# An antibody Fv against a MerR family transcriptional regulator

The binder covers a surface of helices and adjoining loops on a MerR family transcriptional regulator from Bacteroidales, where hydrophobic side chains lie beside polar and charged ones. The sequence may represent one domain of the protein. All structures and binding outcomes here are computed predictions, not assay measurements.

Target: MDKAIEKIRFSHATRKYKYPVFEGRELIDQKTLAKMAGVSRQTVARWEELGFISRSDIGLSGNKYFVIKEVVSQLERLKDVK

Starting Fv: VH: EVQLLESGGRLVQPGGSLTLSCAASGFTSSDPVSSWLRQAPGKGLEWVSGIVSRRGSTYYAASVKGRFTISRDNSKNTLYLQMNSLTADDTAVYYCAKETRTESGYIFIDYWGQGTLVTVSS VL: DIQMTQSPSTLSASVGDRVNITCRASQSIESDLAWYQQKPGKAPKFLMYKASTLHTGVPSRFSGSGSGTEFTLTISSLQPDDFATYYCQHDPVFPYTFGQGTKVEIK

In silico complex, binder last:
């Protein structure tokens, strides 16, 4: 997991991708998160299925996005539980 | 260090029932998936069932769905497989297994028990 | 469900041989394929994921290739420790499916 977190942090810090911002939060979809982490979309879907990450309820129902800082925090907590 | 120990395998008549247990030690609630796999004598690996630690959701191979039930007792750190309506095709060594993640975040089966033999024969 | 079919079922080879094992998926799985090694009486050992990425500690003589529906595990120079049965697996999706295995034995 550490390499995935490093890649997400690097991509975020260098502004490699453009992110919508809503109420001060940077939003990403599954496809963009997979690119940032350097994994397949199916792997990101698996992380969600396993409860490692979750989408945030933002705005109207049915429009759920990952929040970059929340994803990083969620993945970092997996390191601490070991 | 993670250790897995299966128990409960024995000879059972067709149509019978059996519960397998797997005691785990050195694990935390953060392990992503606990699974049962099996291997019939002289045959290949078959994944049987899995339970997702964080969500409690359960999954089954088509060959066992409706007959087998996976469950976990968190207070005892023990994984169970309840097997009903057994047939000769269920004869195998049953392994409990736990998955971990790579540095890149892929999930794989990392830890295996020694196996327990289930024989279904009249 | 996605079915995984391996070929050959059994392969006879000598130490030093280059060995290729094929795995075919019933539909495209992109690169979501893992390989496991199992020796008689032992639990399987994880070799690689994402079709070609070696797990930590796996010797560099092991390599993987392929995408979509057809994949190959290659051992560039077979060693005595490599006589085993090899399984492919479609790894990110429940229910998990394994190939039927390829046994590599001494010629």
């Amino acid at each position: 997991m550490d390499k995935a977190i490093e890649k997400i942090r690097f991509s975020h810090a260098t502004r490699k991708y453009k992110y919508p911002v809503f109420e001060g939060r940077e939003l990403i979809d599954q496809k963009t998160l997979a690119k940032m982490a350097g994994v397949s979309r199916q792997t990101v879907a698996r992380w969600e299925e396993l409860g490692f990450i979750s989408r945030s309820d933002i705005g109207l129902s049915g429009n759920k996005y990952f929040v970059i800082k929340e994803v990083v925090s969620q993945l970092e907590r997996l390191k601490d539980v070991k | 260090e993670v250790q897995l120990l299966e128990s409960g395998g024995r000879l059972v008549q067709p149509g019978g029932s059996l519960t397998l247990s797997c005691a785990a030690s050195g694990f935390t609630s953060s392990d992503p998936v606990s699974s049962w796999l099996r291997q019939a004598p002289g045959k290949g690996l078959e994944w049987v069932s899995g339970i997702v630690s964080r969500r409690g959701s359960t999954y089954y191979a088509a060959s066992v769905k409706g007959r087998f039930t996976i469950s976990r007792d968190n207070s005892k750190n023990t994984l169970y497989l309840q097997m009903n309506s057994l047939t000769a095709d269920d004869t195998a060594v049953y392994y409990c297994a736990k998955e971990t993640r790579t540095e890149s975040g892929y999930i794989f089966i990392d830890y295996w028990g020694q196996g327990t033999l289930v024989t279904v024969s009249s | 469900d996605i079915q995984m079919t391996q070929s050959p079922s059994t392969l006879s080879a000598s130490v030093g041989d280059r060995v290729n094992i094929t795995c075919r998926a019933s539909q495209s799985i992109e690169s979501d394929l893992a390989w496991y090694q199992q020796k008689p009486g032992k639990a399987p050992k994880f070799l690689m994921y994402k079709a070609s990425t070696l797990h930590t500690g796996v010797p560099s003589r092991f390599s993987g290739s392929g995408s979509g529906t057809e994949f190959t595990l290659t051992i560039s120079s077979l060693q005595p420790d490599d006589f085993a049965t090899y399984y492919c697996q479609h790894d990110p999706v429940f229910p998990y499916t394994f190939g039927q295995g390829t046994k590599v034995e001494i010629k």

Numbering is sequential along each chain. Initially, the heavy-chain loops cover target Leu50, Gly51, Phe52, Leu78 and the N-terminus, while the light-chain loops meet target Ser40, Gln42 and Arg46. Each variant is made from, and compared with, the best design so far, called the reference.

## The CDR-H2, CDR-H3 and CDR-L3 contacts

The first variant combines heavy-chain Arg54Trp, Tyr59Lys and Glu103Thr. The arginine lies against target Leu50, Gly51 and Phe52, and the tyrosine hydrogen-bonds to target Glu49. The glutamate pairs its backbone with the target's N-terminus and forms a salt bridge with target Lys3. Placed in the reference, these mutations shift predicted binding unfavorably. No reliable pose emerges, so the loss of polar contacts is only a possible cause.

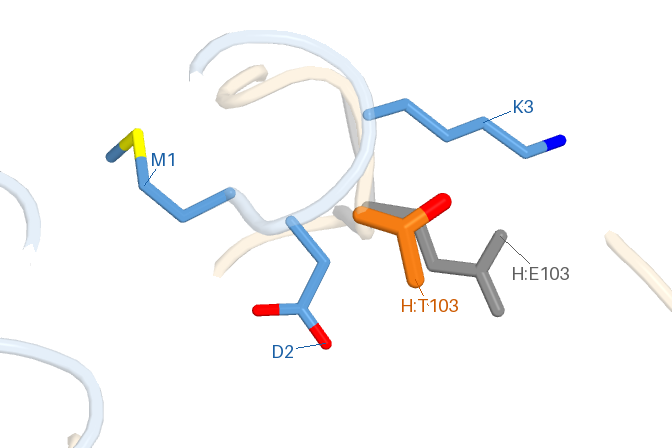
Heavy-chain Glu103Thr, with the old side chain gray, the new one orange, and target Met1, Asp2 and Lys3 blue. Only one of the repeated predictions is pictured each time, with dashes for its possible hydrogen bonds; only those that persist from model to model count as bonds in the text.

Heavy-chain Arg54Asn comes with light-chain Pro92Val and Phe94Trp. The arginine covers target Leu50 to Phe52, the proline rests on target Gln42, and the phenylalanine grazes target Arg46 and Glu49. If all three are introduced, the prediction is impaired binding. The Fv sits differently: the tryptophan meets target Glu6, Lys7 and Phe10, the valine backbone bonds to target Tyr17, and the asparagine has no lasting partner. These contacts apparently make a poor substitute for the original ones.

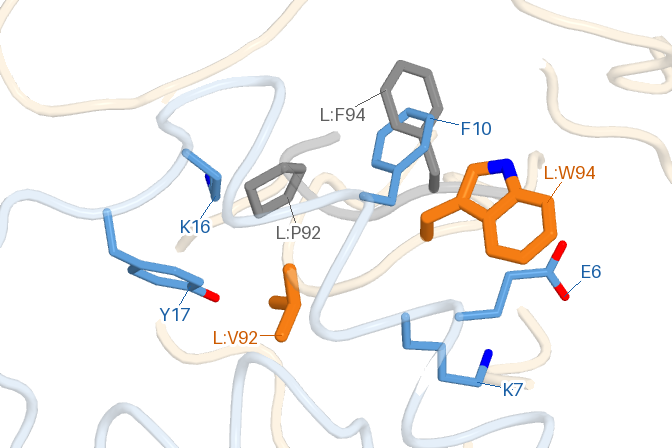
Light-chain Phe94Trp and Pro92Val with target Glu6, Lys7, Phe10 and Tyr17.

Light-chain Phe94Trp is next joined by heavy-chain Ser104Gly and Ile107Val. The serine lightly touches the target's N-terminus, Val39 and Trp47, and the isoleucine sits against target Leu50 and Phe52. The model indicates a weaker interface. It offers no dependable geometry, although a more flexible CDR-H3 could contribute.

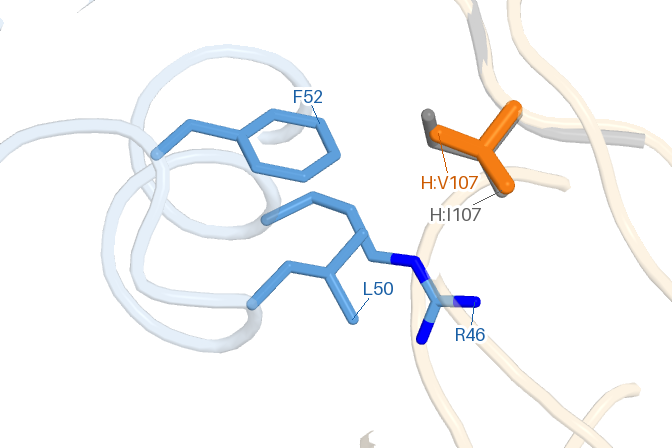
Heavy-chain Ile107Val with target Arg46, Leu50 and Phe52.

Heavy-chain Arg55Lys alters a CDR-H2 residue that bonds to the backbone of target Glu48 and Glu49 and contacts target Gly51. It likely leaves complex formation about the same and is not kept. Lysine retains the bond to target Glu48 and lies against Glu49 and Gly51, suggesting that either long, positive side chain serves. Elsewhere, light-chain Pro92 gains contact with target Arg46, while light-chain Lys50 loses its bond to target Gly38.

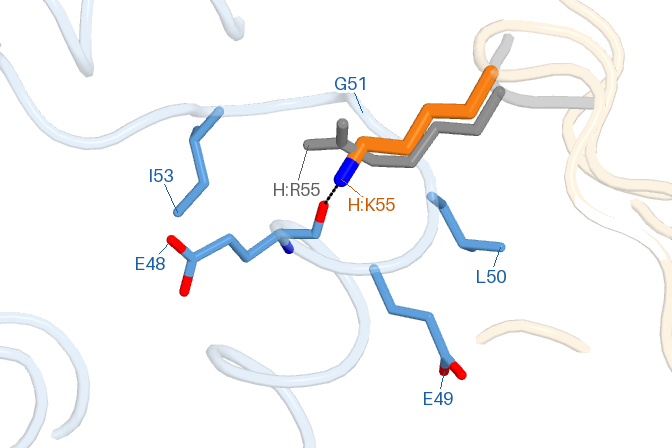
Heavy-chain Arg55Lys with target Glu48, Glu49 and Gly51.

Heavy-chain Gly105Leu, in CDR-H3, accompanies light-chain Pro92Ala and Val93Arg, in CDR-L3. The glycine backbone bonds to target Trp47, the proline contacts target Gln42, and the valine has no steady partner. Together the mutations shift predicted binding favorably, and this variant becomes the reference. Leucine nestles among target Met1, Trp47, Phe52 and Leu78, whereas the alanine and arginine only skim the surface. Hydrophobic burial is a plausible cause, though no mutation is isolated. Light-chain Glu30 also engages target Ser40 and Gln42, and heavy-chain Arg101 reaches target Phe52. Meanwhile, heavy-chain Arg55 and Tyr59 lose their bonds to target Glu49, and heavy-chain Val33 loosens from target Leu50.

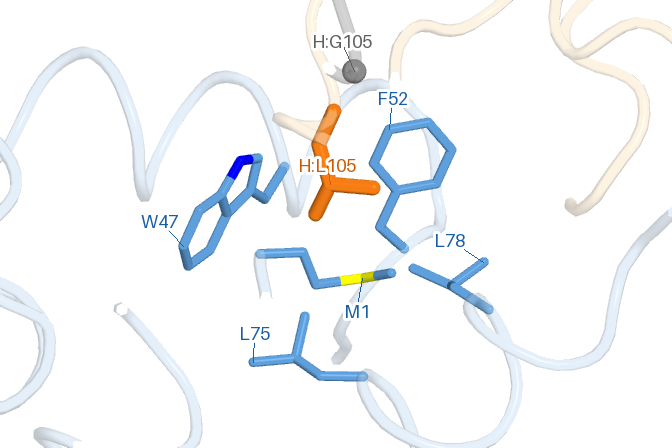
Heavy-chain Gly105Leu with target Met1, Trp47, Phe52 and Leu78.

## The hydrophobic patch around target Leu50 and Phe52

Heavy-chain Val52Arg replaces a CDR-H2 residue resting on target Leu50. If it is introduced, the predicted result is severe impairment. The complex has no well-defined pose, probably because a long, charged side chain cannot occupy this compact nonpolar contact.

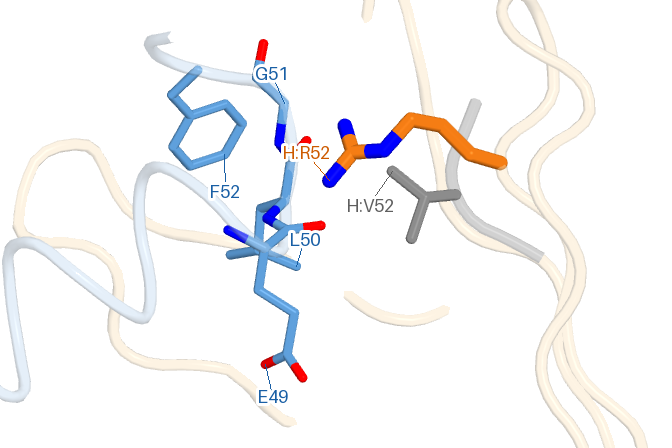
Heavy-chain Val52Arg with target Glu49, Leu50, Gly51 and Phe52.

Heavy-chain Leu105Phe is paired with light-chain Phe94Tyr. The leucine contacts target Met1, Trp47, Phe52 and Leu78, while light-chain Phe94 now lies against target Glu49 and Leu50 and bonds to Glu49 through its backbone. The modelled interface is much weaker. With no trustworthy pose, contacts cannot apportion the loss between the added ring and the added hydroxyl.

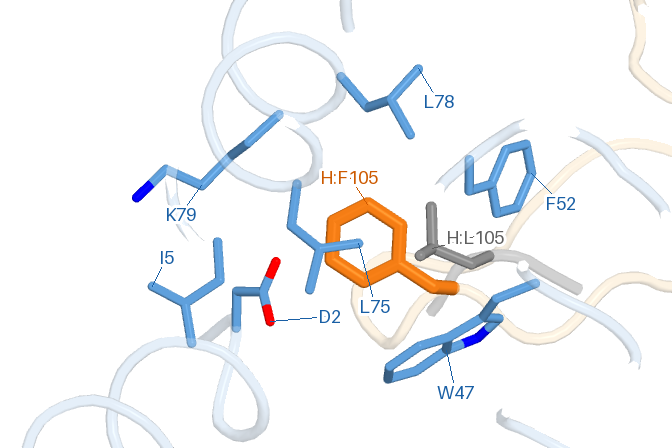
Heavy-chain Leu105Phe with target Trp47, Phe52, Leu75 and Leu78.

Heavy-chain Leu105Phe is then made alone at the same hydrophobic contact. It likely disfavors complex formation, though less than the pair does. The ring keeps target Phe52 and Leu78 but trades Met1 and Trp47 for Asp2 and Leu75, suggesting a poorer fit in this loop context. The milder loss implies that light-chain Phe94Tyr adds to the harm in the pair.

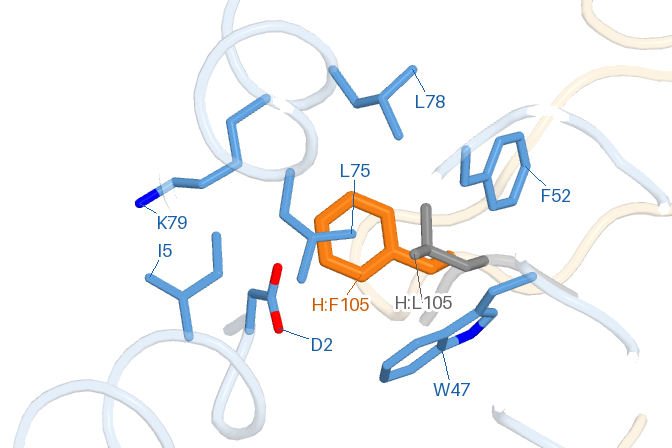
Heavy-chain Leu105Phe with target Asp2, Phe52, Leu75 and Leu78.

Another variant combines heavy-chain Ser57Asp and Leu105Lys with light-chain Tyr96Glu. The serine brushes target Glu49, the leucine occupies the hydrophobic patch, and the tyrosine lies against and bonds to target Arg46. In the reference, these mutations lower predicted binding sharply. No pose is dependable, but charge in the patch, repulsion from target Glu49 and loss of the tyrosine are all plausible costs.

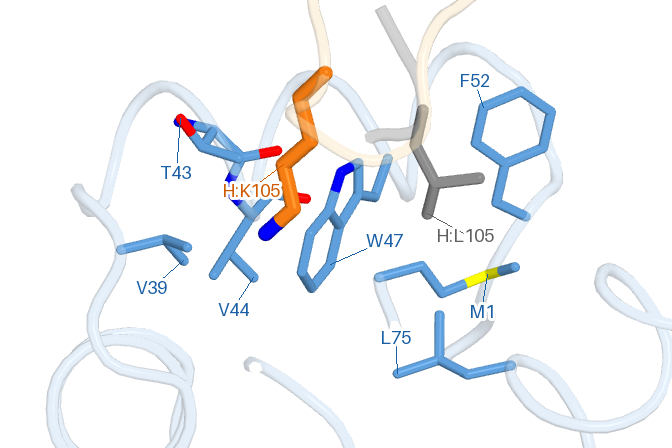
Heavy-chain Leu105Lys with target Met1, Trp47, Phe52 and Leu75.

## The contacts at target Gly51, Ser40 and Gln42

Heavy-chain Arg54Gln changes a residue that now bonds to the backbone of target Gly51 and lies across Gly51 and Phe52. With this mutation, binding is expected to be impaired. Glutamine still touches target Gly51 but loses the hydrogen bond and the Phe52 contact, so arginine's reach appears useful.

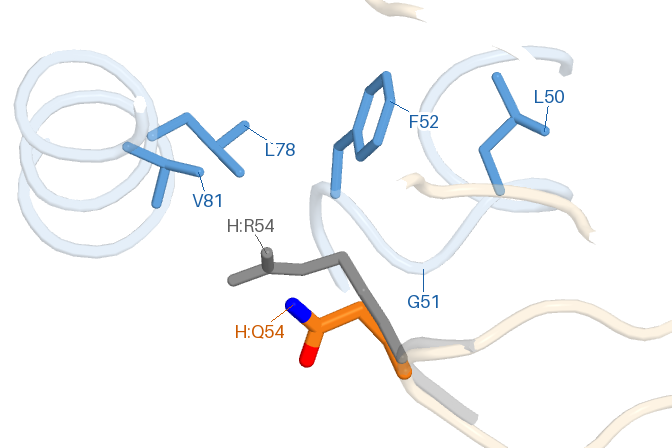
Heavy-chain Arg54Gln with target Leu50, Gly51 and Phe52.

Heavy-chain Ser57Asp, beside target Glu49, is combined with light-chain Glu30Gln in CDR-L1. The original glutamate bonds to target Ser40 and rests against target Gln42. The model reports a greatly weakened interface. The pose is uncertain, and either repulsion between neighboring acids or a weaker, neutral partner for target Ser40 could be responsible.

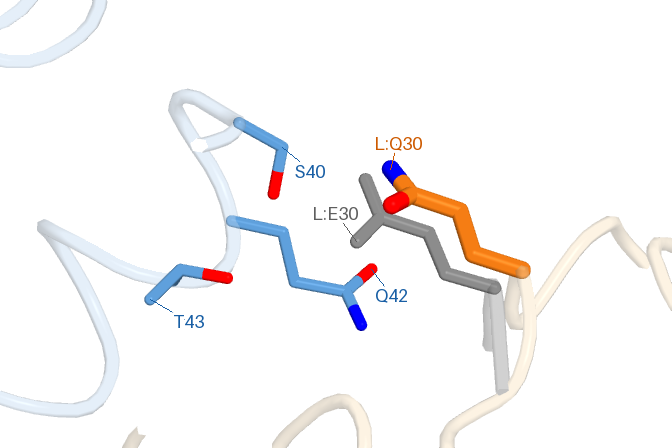
Light-chain Glu30Gln with target Ser40, Gln42 and Thr43.

Heavy-chain Val33Lys and Ile107Gln come with light-chain Glu30His. The valine grazes target Leu50, the isoleucine presses against it, and the glutamate holds target Ser40 and Gln42. The set likely disfavors complex formation strongly. No convincing pose remains, which may reflect polar groups crowding target Leu50, the missing carboxylate, or both.

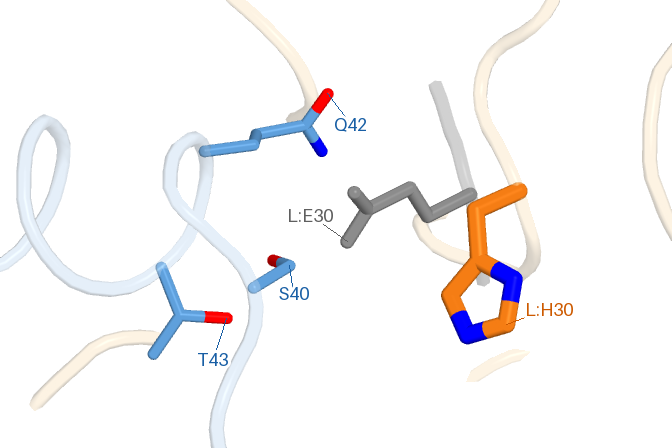
Light-chain Glu30His with target Ser40, Gln42 and Thr43.

Heavy-chain Leu105Glu and light-chain Asp32Glu replace the leucine in the hydrophobic patch and an aspartate bonded to target Gln42. Placed in the reference, they cause a large unfavorable shift in computed binding. The geometry is unresolved. Burying a carboxylate is probably costly, although the longer light-chain acid may also matter.

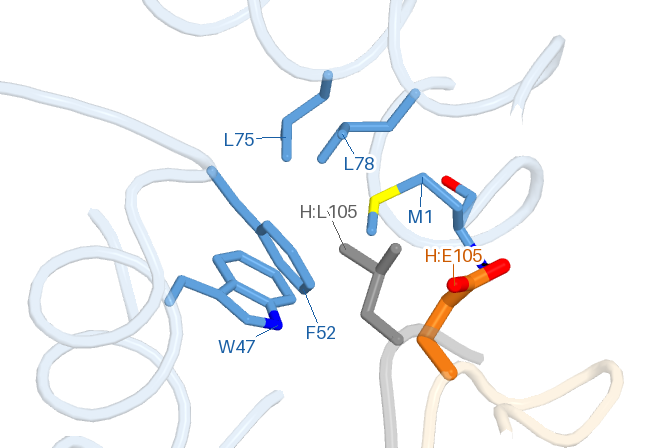
Heavy-chain Leu105Glu with target Met1, Trp47, Phe52 and Leu78.

Heavy-chain Arg54Gly removes the side chain lying over target Gly51 and Phe52. If it is introduced, predicted binding is severely impaired. The model settles on no clear pose. Glycine presumably gives up even the contact that glutamine retains, and it may loosen CDR-H2.

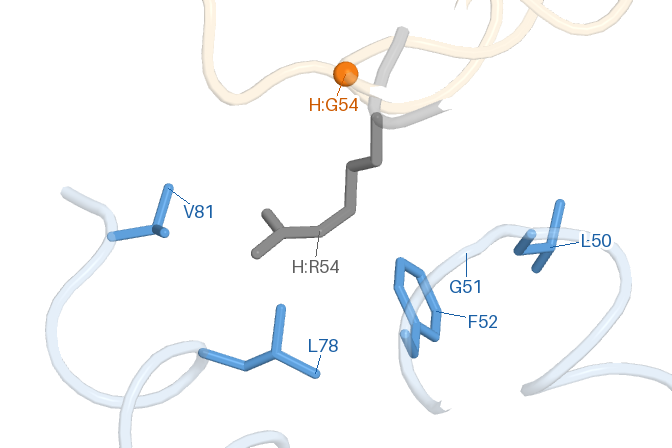
Heavy-chain Arg54Gly with target Leu50, Gly51 and Phe52.

Heavy-chain Tyr59Leu accompanies light-chain Glu30Gln and Ala92Gln. The tyrosine lightly touches target Glu49, the glutamate engages target Ser40 and Gln42, and the alanine skims target Gln42 and Arg46. The modelled interface is far weaker, with no reliable pose to explain it. Every variant replacing light-chain Glu30 fares poorly, but none changes it alone.

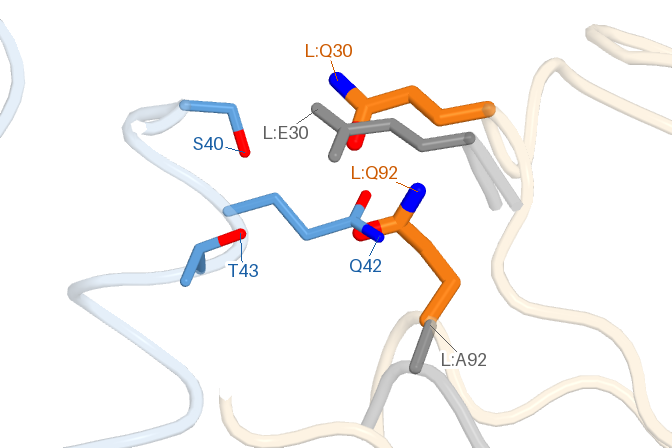
Light-chain Glu30Gln and Ala92Gln with target Ser40, Gln42 and Thr43.

## The loops around target Arg46 and Trp47

Heavy-chain Ser104Asp alters a CDR-H3 residue in glancing contact with target Met1. It likely favors complex formation and is carried into the reference. Aspartate only brushes target Met1, Arg46 and Trp47, so direct contacts do not explain the gain. Attraction to the target arginine or a change in loop shape is possible.

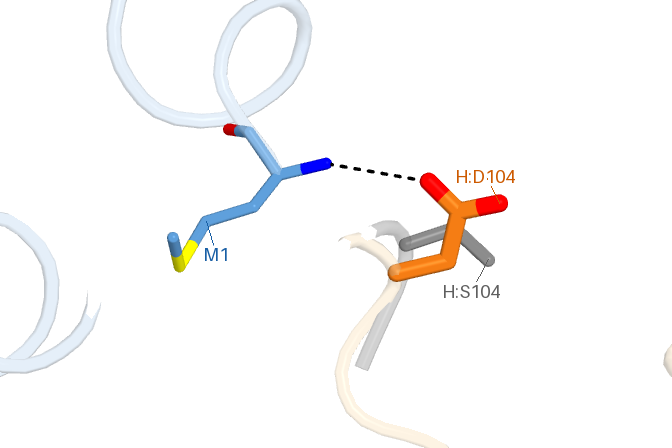
Heavy-chain Ser104Asp with target Met1.

Light-chain Ser31Thr and Asp32Asn change adjacent CDR-L1 residues. The serine has no persistent partner, while the aspartate bonds to target Gln42 and now forms a salt bridge with target Arg46. The pair shifts predicted binding favorably, and the variant becomes the reference. Asparagine hydrogen-bonds to target Arg46, and light-chain Asp91 takes over the salt bridge. Threonine makes no steady contact, and light-chain Ile29 loses a backbone bond to target Gln42. The gain may come from a better arrangement of partners around the arginine, though neither mutation is tested separately.

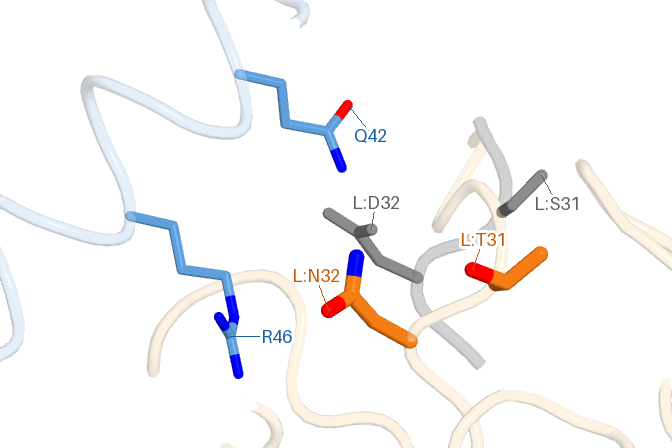
Light-chain Asp32Asn and Ser31Thr with target Gln42 and Arg46.

Heavy-chain Arg101Tyr, Leu105Phe and Ile107Val all lie in CDR-H3. The arginine contacts target Phe52 and Leu78, the leucine fills the hydrophobic patch and bonds through its backbone to target Arg46, and the isoleucine meets target Leu50. With all three introduced, predicted binding is essentially unchanged, and the reference stays. Tyrosine preserves the arginine's contacts and adds target Lys82. Phenylalanine lies among target Trp47, Phe52, Leu75, Leu78 and Lys79, and valine touches target Leu50 and Phe52. Since heavy-chain Leu105Phe alone is unfavorable in an earlier reference, the accompanying or intervening mutations may compensate for it.

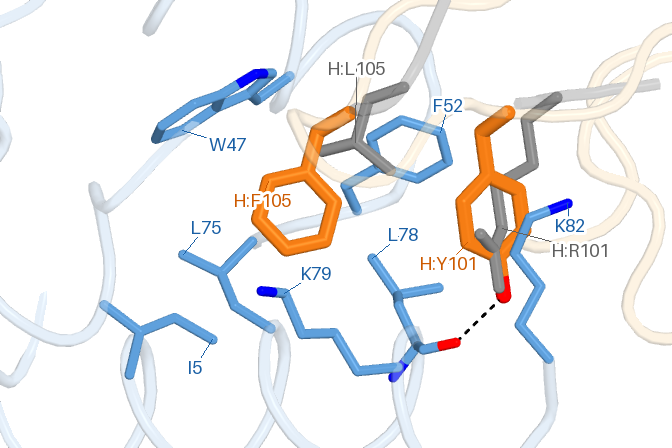
Heavy-chain Leu105Phe and Arg101Tyr with target Trp47, Phe52, Leu78 and Lys82.

## The interface as a whole

The best design carries heavy-chain Ser104Asp and Gly105Leu with light-chain Ser31Thr, Asp32Asn, Pro92Ala and Val93Arg. Its predicted binding is far better than that of the starting Fv, and its interface is modelled with moderate confidence.

Final Fv: VH: EVQLLESGGRLVQPGGSLTLSCAASGFTSSDPVSSWLRQAPGKGLEWVSGIVSRRGSTYYAASVKGRFTISRDNSKNTLYLQMNSLTADDTAVYYCAKETRTEDLYIFIDYWGQGTLVTVSS VL: DIQMTQSPSTLSASVGDRVNITCRASQSIETNLAWYQQKPGKAPKFLMYKASTLHTGVPSRFSGSGSGTEFTLTISSLQPDDFATYYCQHDARFPYTFGQGTKVEIK

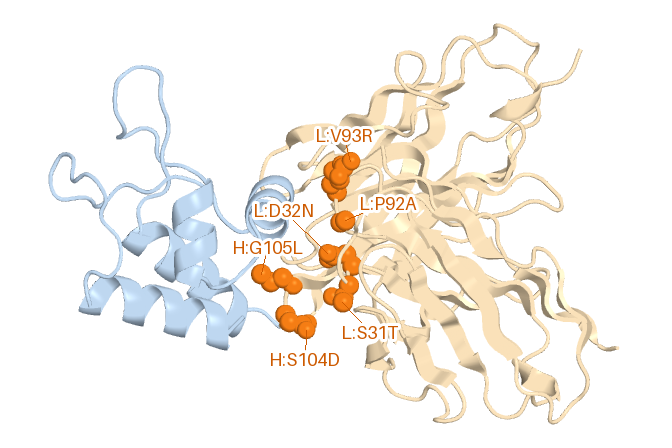
The final complex, with the target pale blue, the binder pale orange and side chains that differ from the start as orange spheres.

The predictions favor a binder that covers the target's hydrophobic patch with nonpolar side chains of fitting size. Heavy-chain Leu105 sits among target Met1, Trp47, Phe52 and Leu78, while heavy-chain Val52 and Ile107 and light-chain Phe94 surround target Leu50. At the edge, the heavy chain is best served by long side chains: arginine at 54 over target Gly51, arginine or lysine at 55 for the backbone of target Glu48, and arginine at 101 against target Phe52 and Leu78. Tyrosine is tolerated at that last position in combination with other changes.

On the polar side, the favored design places light-chain Asn32 and Asp91 at target Arg46 and keeps light-chain Glu30 at target Ser40 and Gln42. Aspartate is preferred to serine at heavy-chain 104 despite its slight contacts.

The predictions argue most directly against shortening heavy-chain Arg54, placing arginine at heavy-chain 52, or enlarging heavy-chain Leu105 to phenylalanine on its own. With less certainty, because the mutations come in groups, they also discourage charge at heavy-chain 105, an acid at heavy-chain 57, polar groups against target Leu50 and replacement of light-chain Glu30.